# Stepwise substitutions in a minibinder against MerP

The target is the MerP protein from Bacteroidota.

Target sequence: MVFICTALFFLPANVYGQKKKNEDTIKIKTSAICGMCKTRIEKAMAFEKGVKDVSLDDKTKVLTLVYKPSKTNPETLRNAVTKIGYDADDKPADPVAYDKLPPCCKKGNEAH

Starting binder sequence: SEKLRKYIVEYIIELARELGASERETKKVAEIADRFLENDDMDAEEAKALIKKNVKSPELVERVYRILSKHD

This is the structural model for those sequences.
């Protein structure tokens, strides 16, 4: 009957992510076009809940995020990128957020 | 992590100055935040307590706490 006490004092293994230092990595293709875009995206995503590291590649425009899966997930992270005003993989930027970007962060024909 | 830590600490420095912290208070808050983000031995509540001991502005304490809590 009472092996329960011993098993219960091992931290709940099925409470994954809350007591573990597990981190996942996601790569998100963005519509960034310039160095100011890199800084803008990296700064914004640094404040996203659960994000542990940020890096956007200048050449590929791929954003690499290290995150805690107990606090966020890939879809939430892609949505956060779109709310900054950039495409995130096949998810298009929020058009209101895109319109608010500085001119150097907009494509050359954004006036259309 | 080093890039994320840099962005957050720089923001906290700017925030402290905007809220009227002295240079000594600004430096101390930045140091506490940097230590919190670098290692796992301090939680956001402990960081808040240390900041409270070194900073007069309750708004600065609370706003820094909210930032650090996202990374706890």
């Amino acid at each position: 009957m009472v092996f329960i006490c011993t098993a219960l004092f091992f931290l709940p293994a099925n409470v994954y992510g809350q007591k573990k230092k597990n981190e996942d990595t996601i790569k998100i293709k963005t519509s960034a076009i310039c160095g100011m875009c890199k800084t803008r995206i990296e700064k914004a995503m640094a404040f996203e809940k659960g994000v542990k590291d940020v890096s956007l590649d200048d050449k590929t425009k791929v954003l690499t995020l290290v995150y805690k899966p107990s606090k966020t997930n890939p879809e939430t992270l892609r949505n956060a990128v779109t709310k900054i005003g950039y495409d995130a993989d096949d998810k298009p930027a929020d058009p209101v957020a895109y319109d608010k970007l500085p001119p150097c962060c907009k494509k050359g024909n954004e006036a259309h | 992590s080093e890039k994320l830590r840099k962005y957050i600490v720089e923001y906290i420095i700017e925030l402290a100055r905007e809220l009227g912290a002295s240079e000594r208070e600004t430096k101390k808050v930045a140091e506490i935040a940097d230590r919190f983000l670098e290692n796992d031995d301090m939680d956001a509540e402990e960081a808040k307590a240390l900041i409270k001991k070194n900073v007069k502005s309750p708004e600065l304490v609370e706003r820094v706490y909210r930032i650090l809590s996202k990374h706890d």

All structures and binding outcomes described here come from computation rather than experiment.

## Step 1. I8→F and H71→N

The predicted verdict on the binder substitutions I8→F and H71→N is strongly detrimental. In the parent sequence, I8 on helix 1 rests against target F47, while H71 on helix 4 hydrogen-bonds to the backbone of target A46 and V51 and, through its own backbone, to target K52. The variant cannot be placed reliably, and either substitution could be responsible.

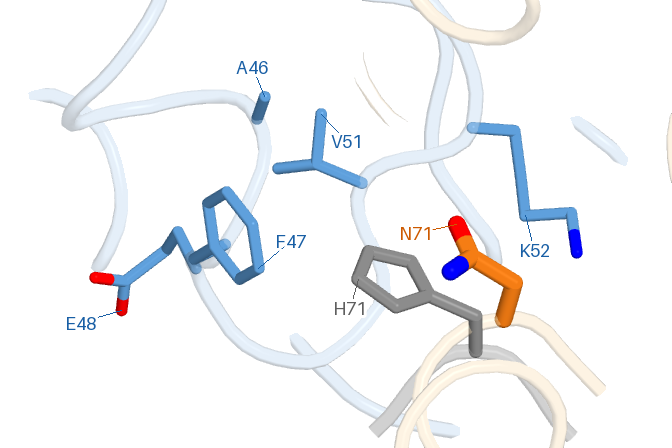
H71→N, with the old side chain in gray, the new one in orange, and target A46, F47, E48, V51 and K52 in blue. The close-ups each come from a single predicted structure, whose polar contacts are dashed; the text follows the consensus of the predictions, so the two can differ.

## Step 2. S1→W and L4→I

Combining S1→W with L4→I is expected to weaken binding. Binder S1, in the N-terminal loop, only grazes target K52 and D53, whereas L4 on helix 1 lies across target A46 and V51 through V54. Added terminal bulk or altered branching at position 4 may disturb this fit, but no dependable pose emerges to distinguish them.

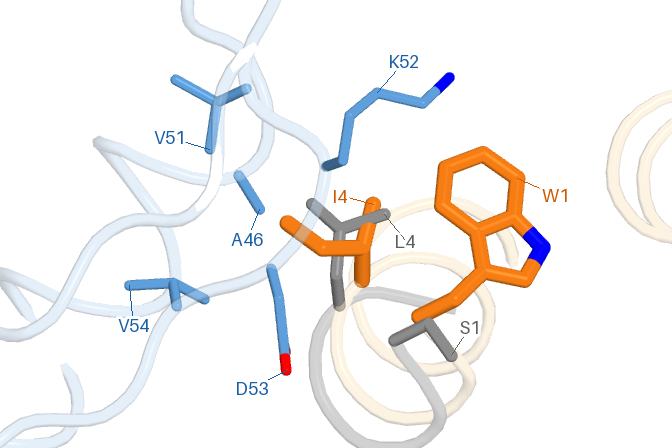
L4→I and S1→W beside target A46 and V51 through V54.

## Step 3. H71→W

The H71→W variant is modelled as a much weaker binder than the parent sequence. Its position on the target is uncertain. With the rest of this sequence unchanged, the larger indole may be unable to fit where histidine reaches the backbone of target A46 and V51.

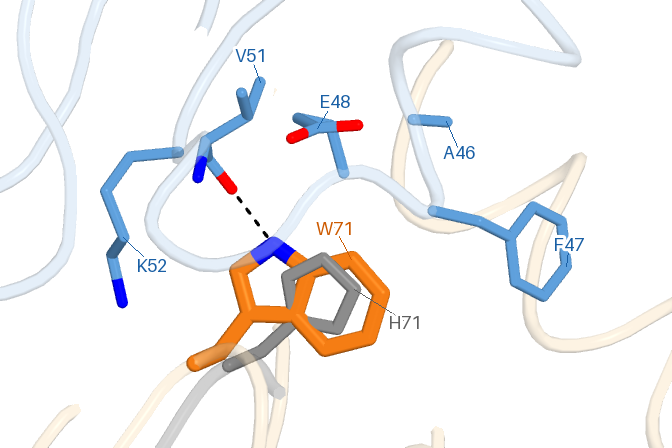
H71→W near target A46, F47, E48, V51 and K52.

## Step 4. Y7→L, I8→V and H71→N

Against the target, the variant carrying Y7→L, I8→V and H71→N is predicted to perform far worse than the parent sequence. Binder Y7 on helix 1 hydrogen-bonds to target E42 and nestles among target E42, K43, A46 and V54. Leucine lacks its ring and hydroxyl, valine offers target F47 less surface, and asparagine shortens position 71. Without a credible complex, these effects cannot be separated.

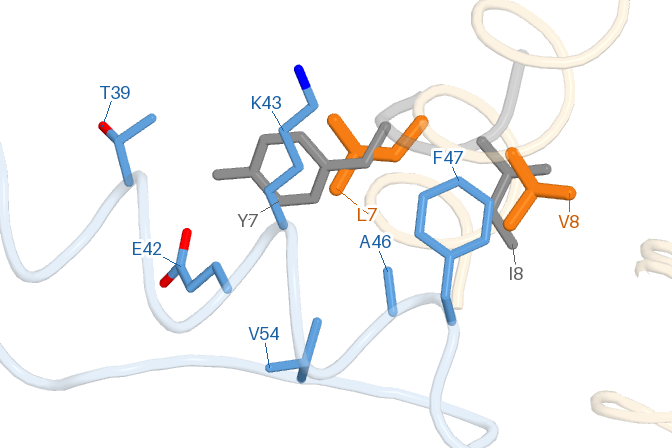
Y7→L and I8→V facing target T39, E42, K43, A46, F47 and V54.

## Step 5. Y11→W and D72→S

Consider Y11→W with D72→S, a pair computed to hurt binding severely. Binder Y11 on helix 1 leans on target F47, and the backbone of the terminal D72 hydrogen-bonds to target K68. Since serine could keep a backbone bond, crowding by tryptophan is plausible, although the variant has no reliable pose to confirm it.

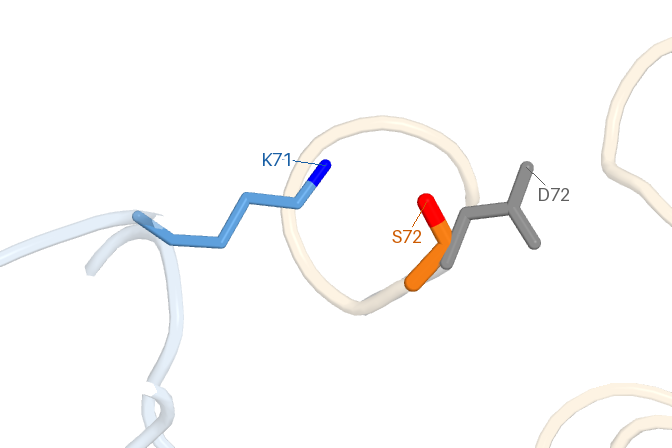
D72→S beside target K71.

## Step 6. I8→L and H71→N

The predicted effect of I8→L with H71→N is much weaker binding. Leucine preserves hydrophobicity next to target F47 but changes shape, and asparagine may fall short of the backbone of target A46 and V51. The new contacts are unresolved. H71→N also appears in steps 1 and 4, but always with a substitution at position 8, so its own cost is unknown.

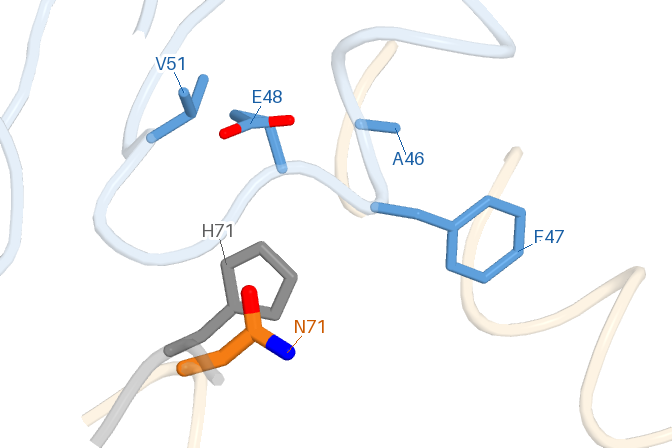
H71→N alongside target A46, F47, E48 and V51.

## Step 7. S1→L and I8→A

The computed verdict on S1→L with I8→A is highly detrimental. Alanine removes most of the side chain that meets target F47, while leucine puts a nonpolar group near the charged target K52 and D53. Either could explain why no well-defined complex results. The starting design remains the parent sequence.

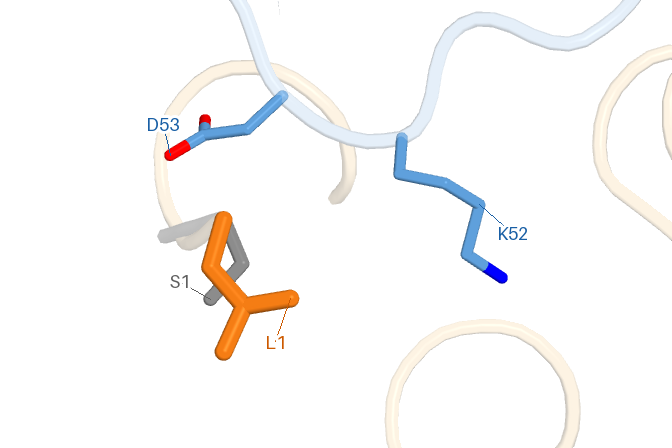
S1→L next to target K52 and D53.

## Step 8. L4→A, K70→N and H71→W

Together, L4→A, K70→N and H71→W are expected to improve binding, and all are carried forward. Binder A4 retains only A46 and D53 of leucine's target partners but adds a backbone hydrogen bond to D53. On helix 4, N70 trades a backbone-to-backbone bond with target G50 for a hydrogen bond to the backbone of target F47 and contact with target K49. Binder W71 gives up histidine's bonds to target A46 and V51, keeps the backbone bond to target K52 and now lies against that lysine.

Elsewhere, binder K3 reaches target V54, binder I8 reaches target A46, and binder D72 releases target K68. Because H71→W alone is unfavorable, its partners appear to accommodate it, perhaps because alanine leaves room near target K52.

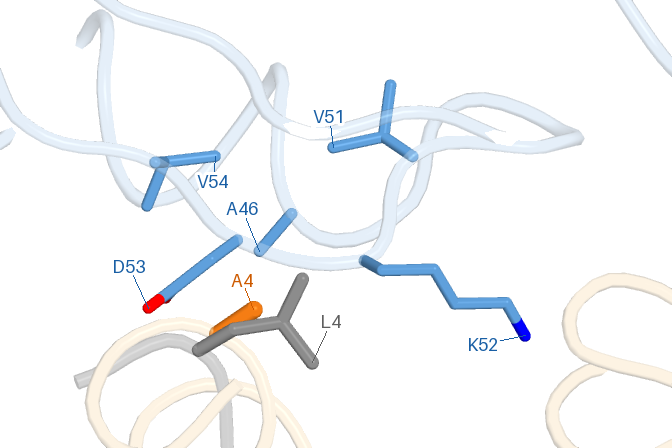
L4→A opposite target A46 and V51 through V54.

## Step 9. A4→I and I67→P

The variant with A4→I and I67→P is predicted to bind much like the parent sequence and is not retained. Binder I4 regains target V51, K52 and V54, and P67 on helix 4 still meets target F47. Binder K3 swaps packing against target V54 for a bond to its backbone, and binder N70 gains a backbone bond to target G50. However, binder S1 loses a bond to target D53, and Y7 leaves target V54. These changes may offset one another.

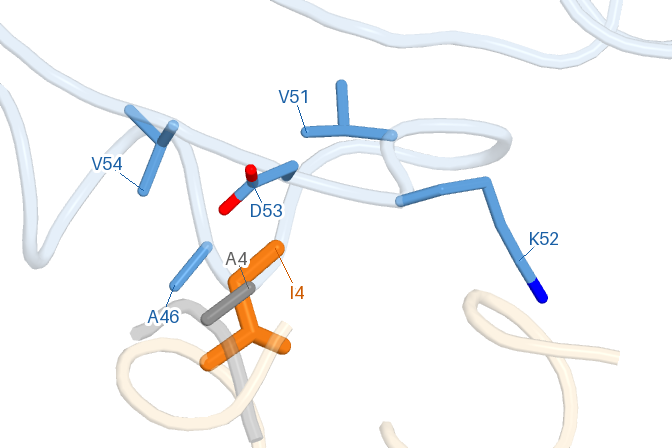
A4→I against target A46 and V51 through V54.

## Step 10. I67→L

Against the target, the I67→L variant is computed to perform worse than the parent sequence. Leucine still contacts target F47, but binder I8 no longer reaches target A46. Moving the side-chain branch may subtly alter how helices 1 and 4 sit around the target's aromatic ring.

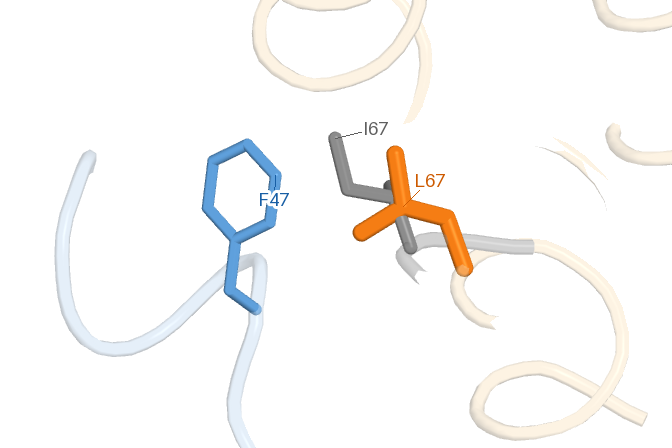
I67→L beside target F47.

## Step 11. E2→K and D72→E

Consider E2→K with D72→E, a pair predicted to help binding and therefore retained. Binder E2, in the N-terminal loop, lightly touches target D53, whereas K2 lies near the like-charged target K21. Binder E72 keeps the backbone bond that D72 now makes to target K71. The bond from binder S1 to target D53 and the contact of binder I8 with target A46 both disappear. Relief of repulsion from target D53 is possible, but the contacts do not clearly explain the gain.

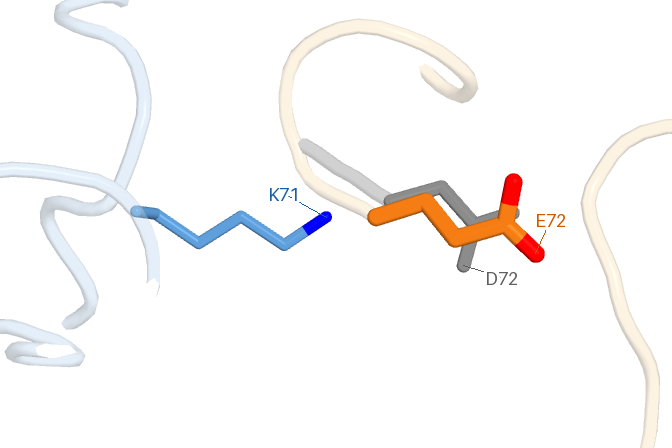
D72→E next to target K71.

## Step 12. S1→T, I8→L and I67→L

The expected effect of S1→T, I8→L and I67→L is far weaker binding. Threonine, like serine, only brushes target D53. Binder L8 stays against target F47, but L67 has no persistent target contact. This suggests that shape matters around F47 as well as hydrophobicity, although the substitutions are not isolated here.

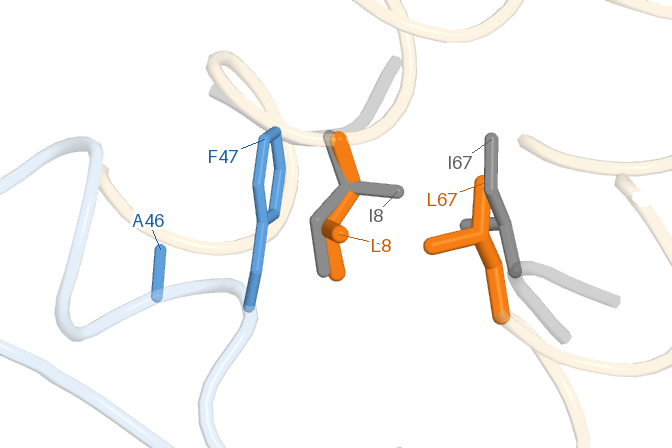
I8→L and I67→L around target A46 and F47.

## Step 13. S1→E and I8→A

The modelled verdict on S1→E with I8→A is strongly detrimental. Glutamate brings negative charge toward target D53, and alanine again removes nonpolar surface facing target F47. No trustworthy pose is obtained, but the resemblance to step 7 suggests that a small residue suits position 8 poorly.

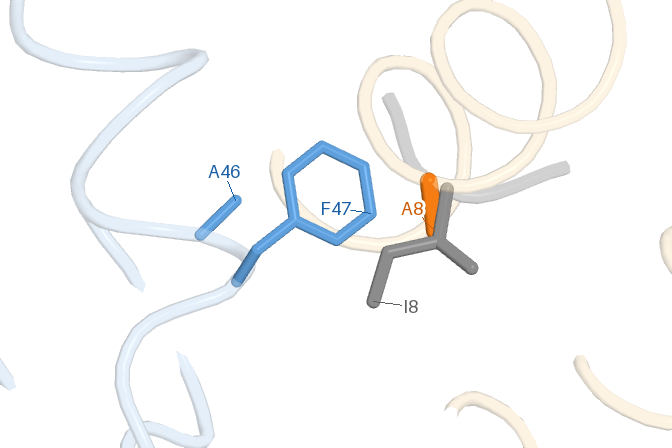
I8→A facing target A46 and F47.

## Step 14. A4→I and I8→S

Pairing A4→I with I8→S is expected to weaken binding greatly. Isoleucine adds bulk near target A46 and D53, while serine offers target F47 only a small polar group, and the bound arrangement becomes uncertain. Since A4→I is tolerated in step 9, serine is the likelier cause, though the backgrounds differ.

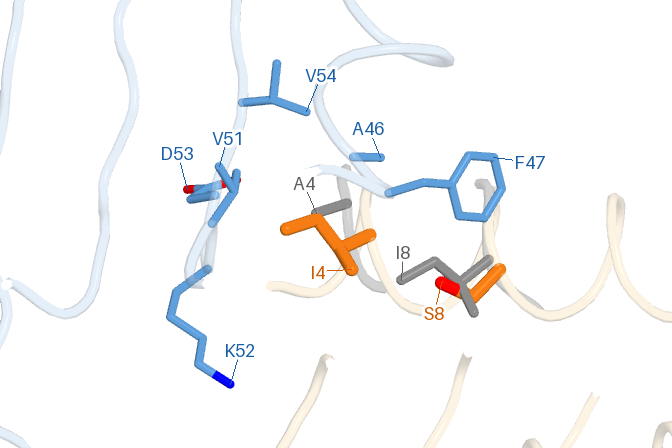
A4→I and I8→S with target A46, F47 and V51 through V54.

## Step 15. I67→E

The I67→E variant is predicted to be a weaker binder than the parent sequence. Glutamate still touches target F47, and binder S1 recovers its backbone bond to target D53, but binder N70 loses contact with target K49. A charged side chain is probably a poorer partner than isoleucine for the phenyl ring.

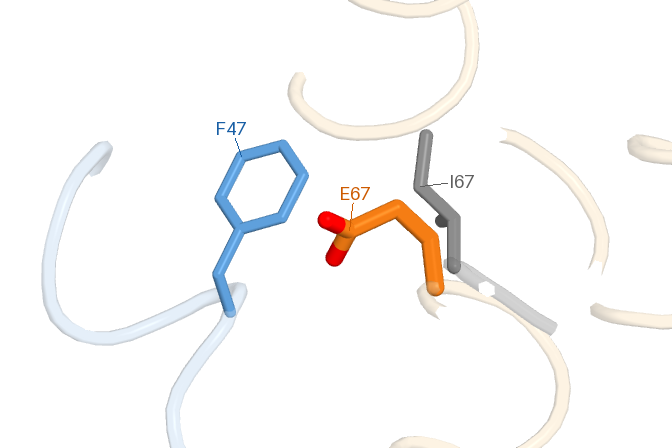
I67→E against target F47.

## Step 16. S1→A

Against the target, the S1→A variant is computed to perform about on par with the parent sequence, so serine stays. A glancing contact with target D53 becomes a backbone hydrogen bond. Neither this bond nor the serine hydroxyl seems decisive at the chain end.

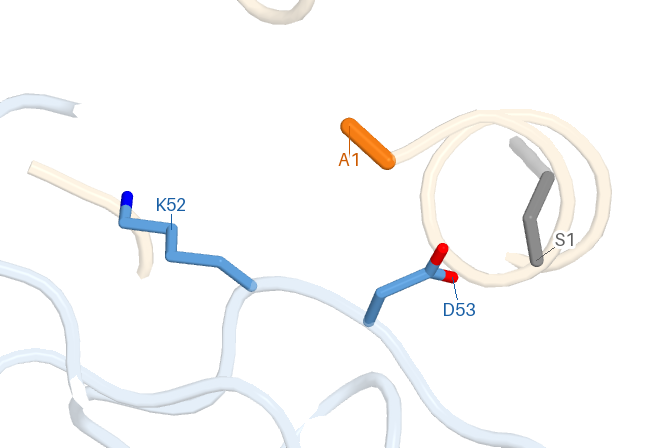
S1→A near target K52 and D53, with the old binder superimposed on the new pose.

## Step 17. S69→E

Consider S69→E, which is predicted to help binding and joins the parent sequence. Binder S69 on helix 4 has no lasting target contact, whereas E69 just reaches target K71. Attraction to this lysine-rich region may contribute, but so faint a contact cannot establish the cause.

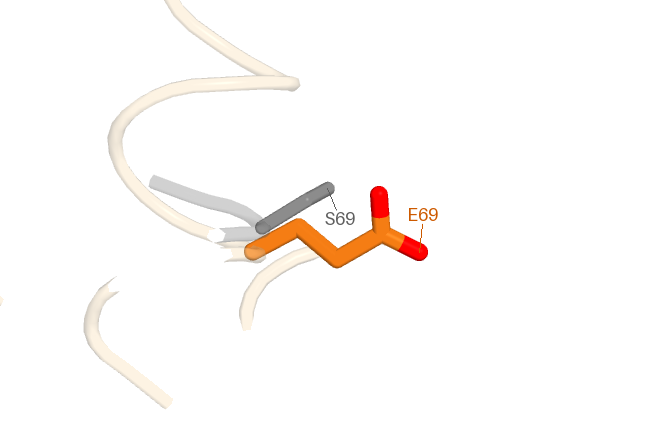
S69→E, with no target residue close enough to be drawn.

## Step 18. K2→G and K27→E

The predicted effect of K2→G with K27→E is stronger binding, and both are kept. Binder K2, by now resting against target D53, gives way to a glycine whose backbone hydrogen-bonds to that residue, and binder I8 regains target A46. Position 27 on helix 2 makes no sustained target contact in either form. Glycine's flexibility and a more negative overall charge could each contribute.

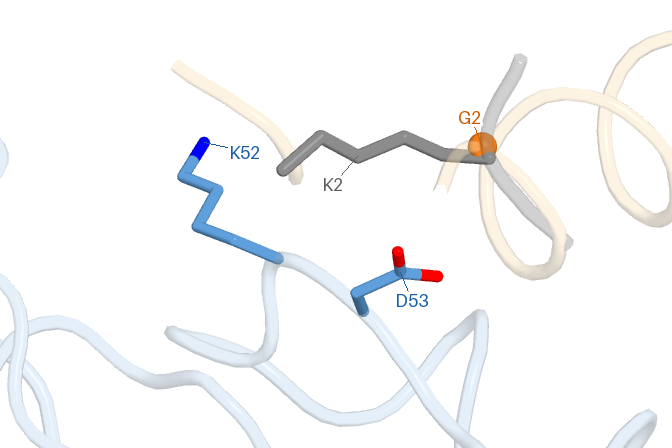
K2→G beside target K52 and D53.

## Final design

The best design comes from step 18 and carries E2→G, L4→A, K27→E, S69→E, K70→N, H71→W and D72→E. It is predicted to bind far better than the starting design, with a confidently modelled interface.

Final binder sequence: SGKARKYIVEYIIELARELGASERETEKVAEIADRFLENDDMDAEEAKALIKKNVKSPELVERVYRILENWE

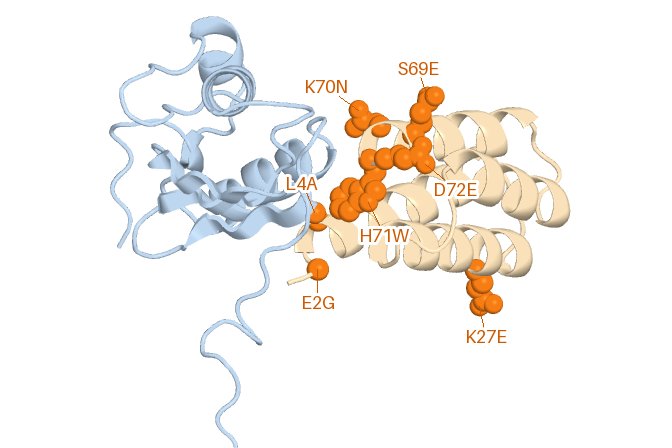
The final complex, with the target in pale blue, the binder in pale orange and side chains that differ from the start as orange spheres.

## What the predictions favor

The predictions favor a hydrophobic cluster of binder I8, Y11 and I67 around target F47, with I8 also covering target A46. Binder Y7 extends this surface along the target helix and hydrogen-bonds to target E42, which also forms a salt bridge with binder K3. Isoleucine is the safest choice at positions 8 and 67. Every variant altering I8 fares far worse, as do those altering Y7 or Y11, though always with other substitutions present. Leucine and glutamate are each disfavored at position 67, while proline is tolerated alongside A4→I.

At the target strand, the favored arrangement has small residues at binder positions 2 and 4, with the N-terminal backbone hydrogen-bonding to target D53. Varying position 1 shows no benefit. Near the C-terminus, a polar N70 meets the backbone of target F47, an aromatic W71 lies against target K52, and an acidic E69 approaches target K71. Tryptophan at position 71 is favored in combination with A4 and N70, and the predictions argue against introducing it alone.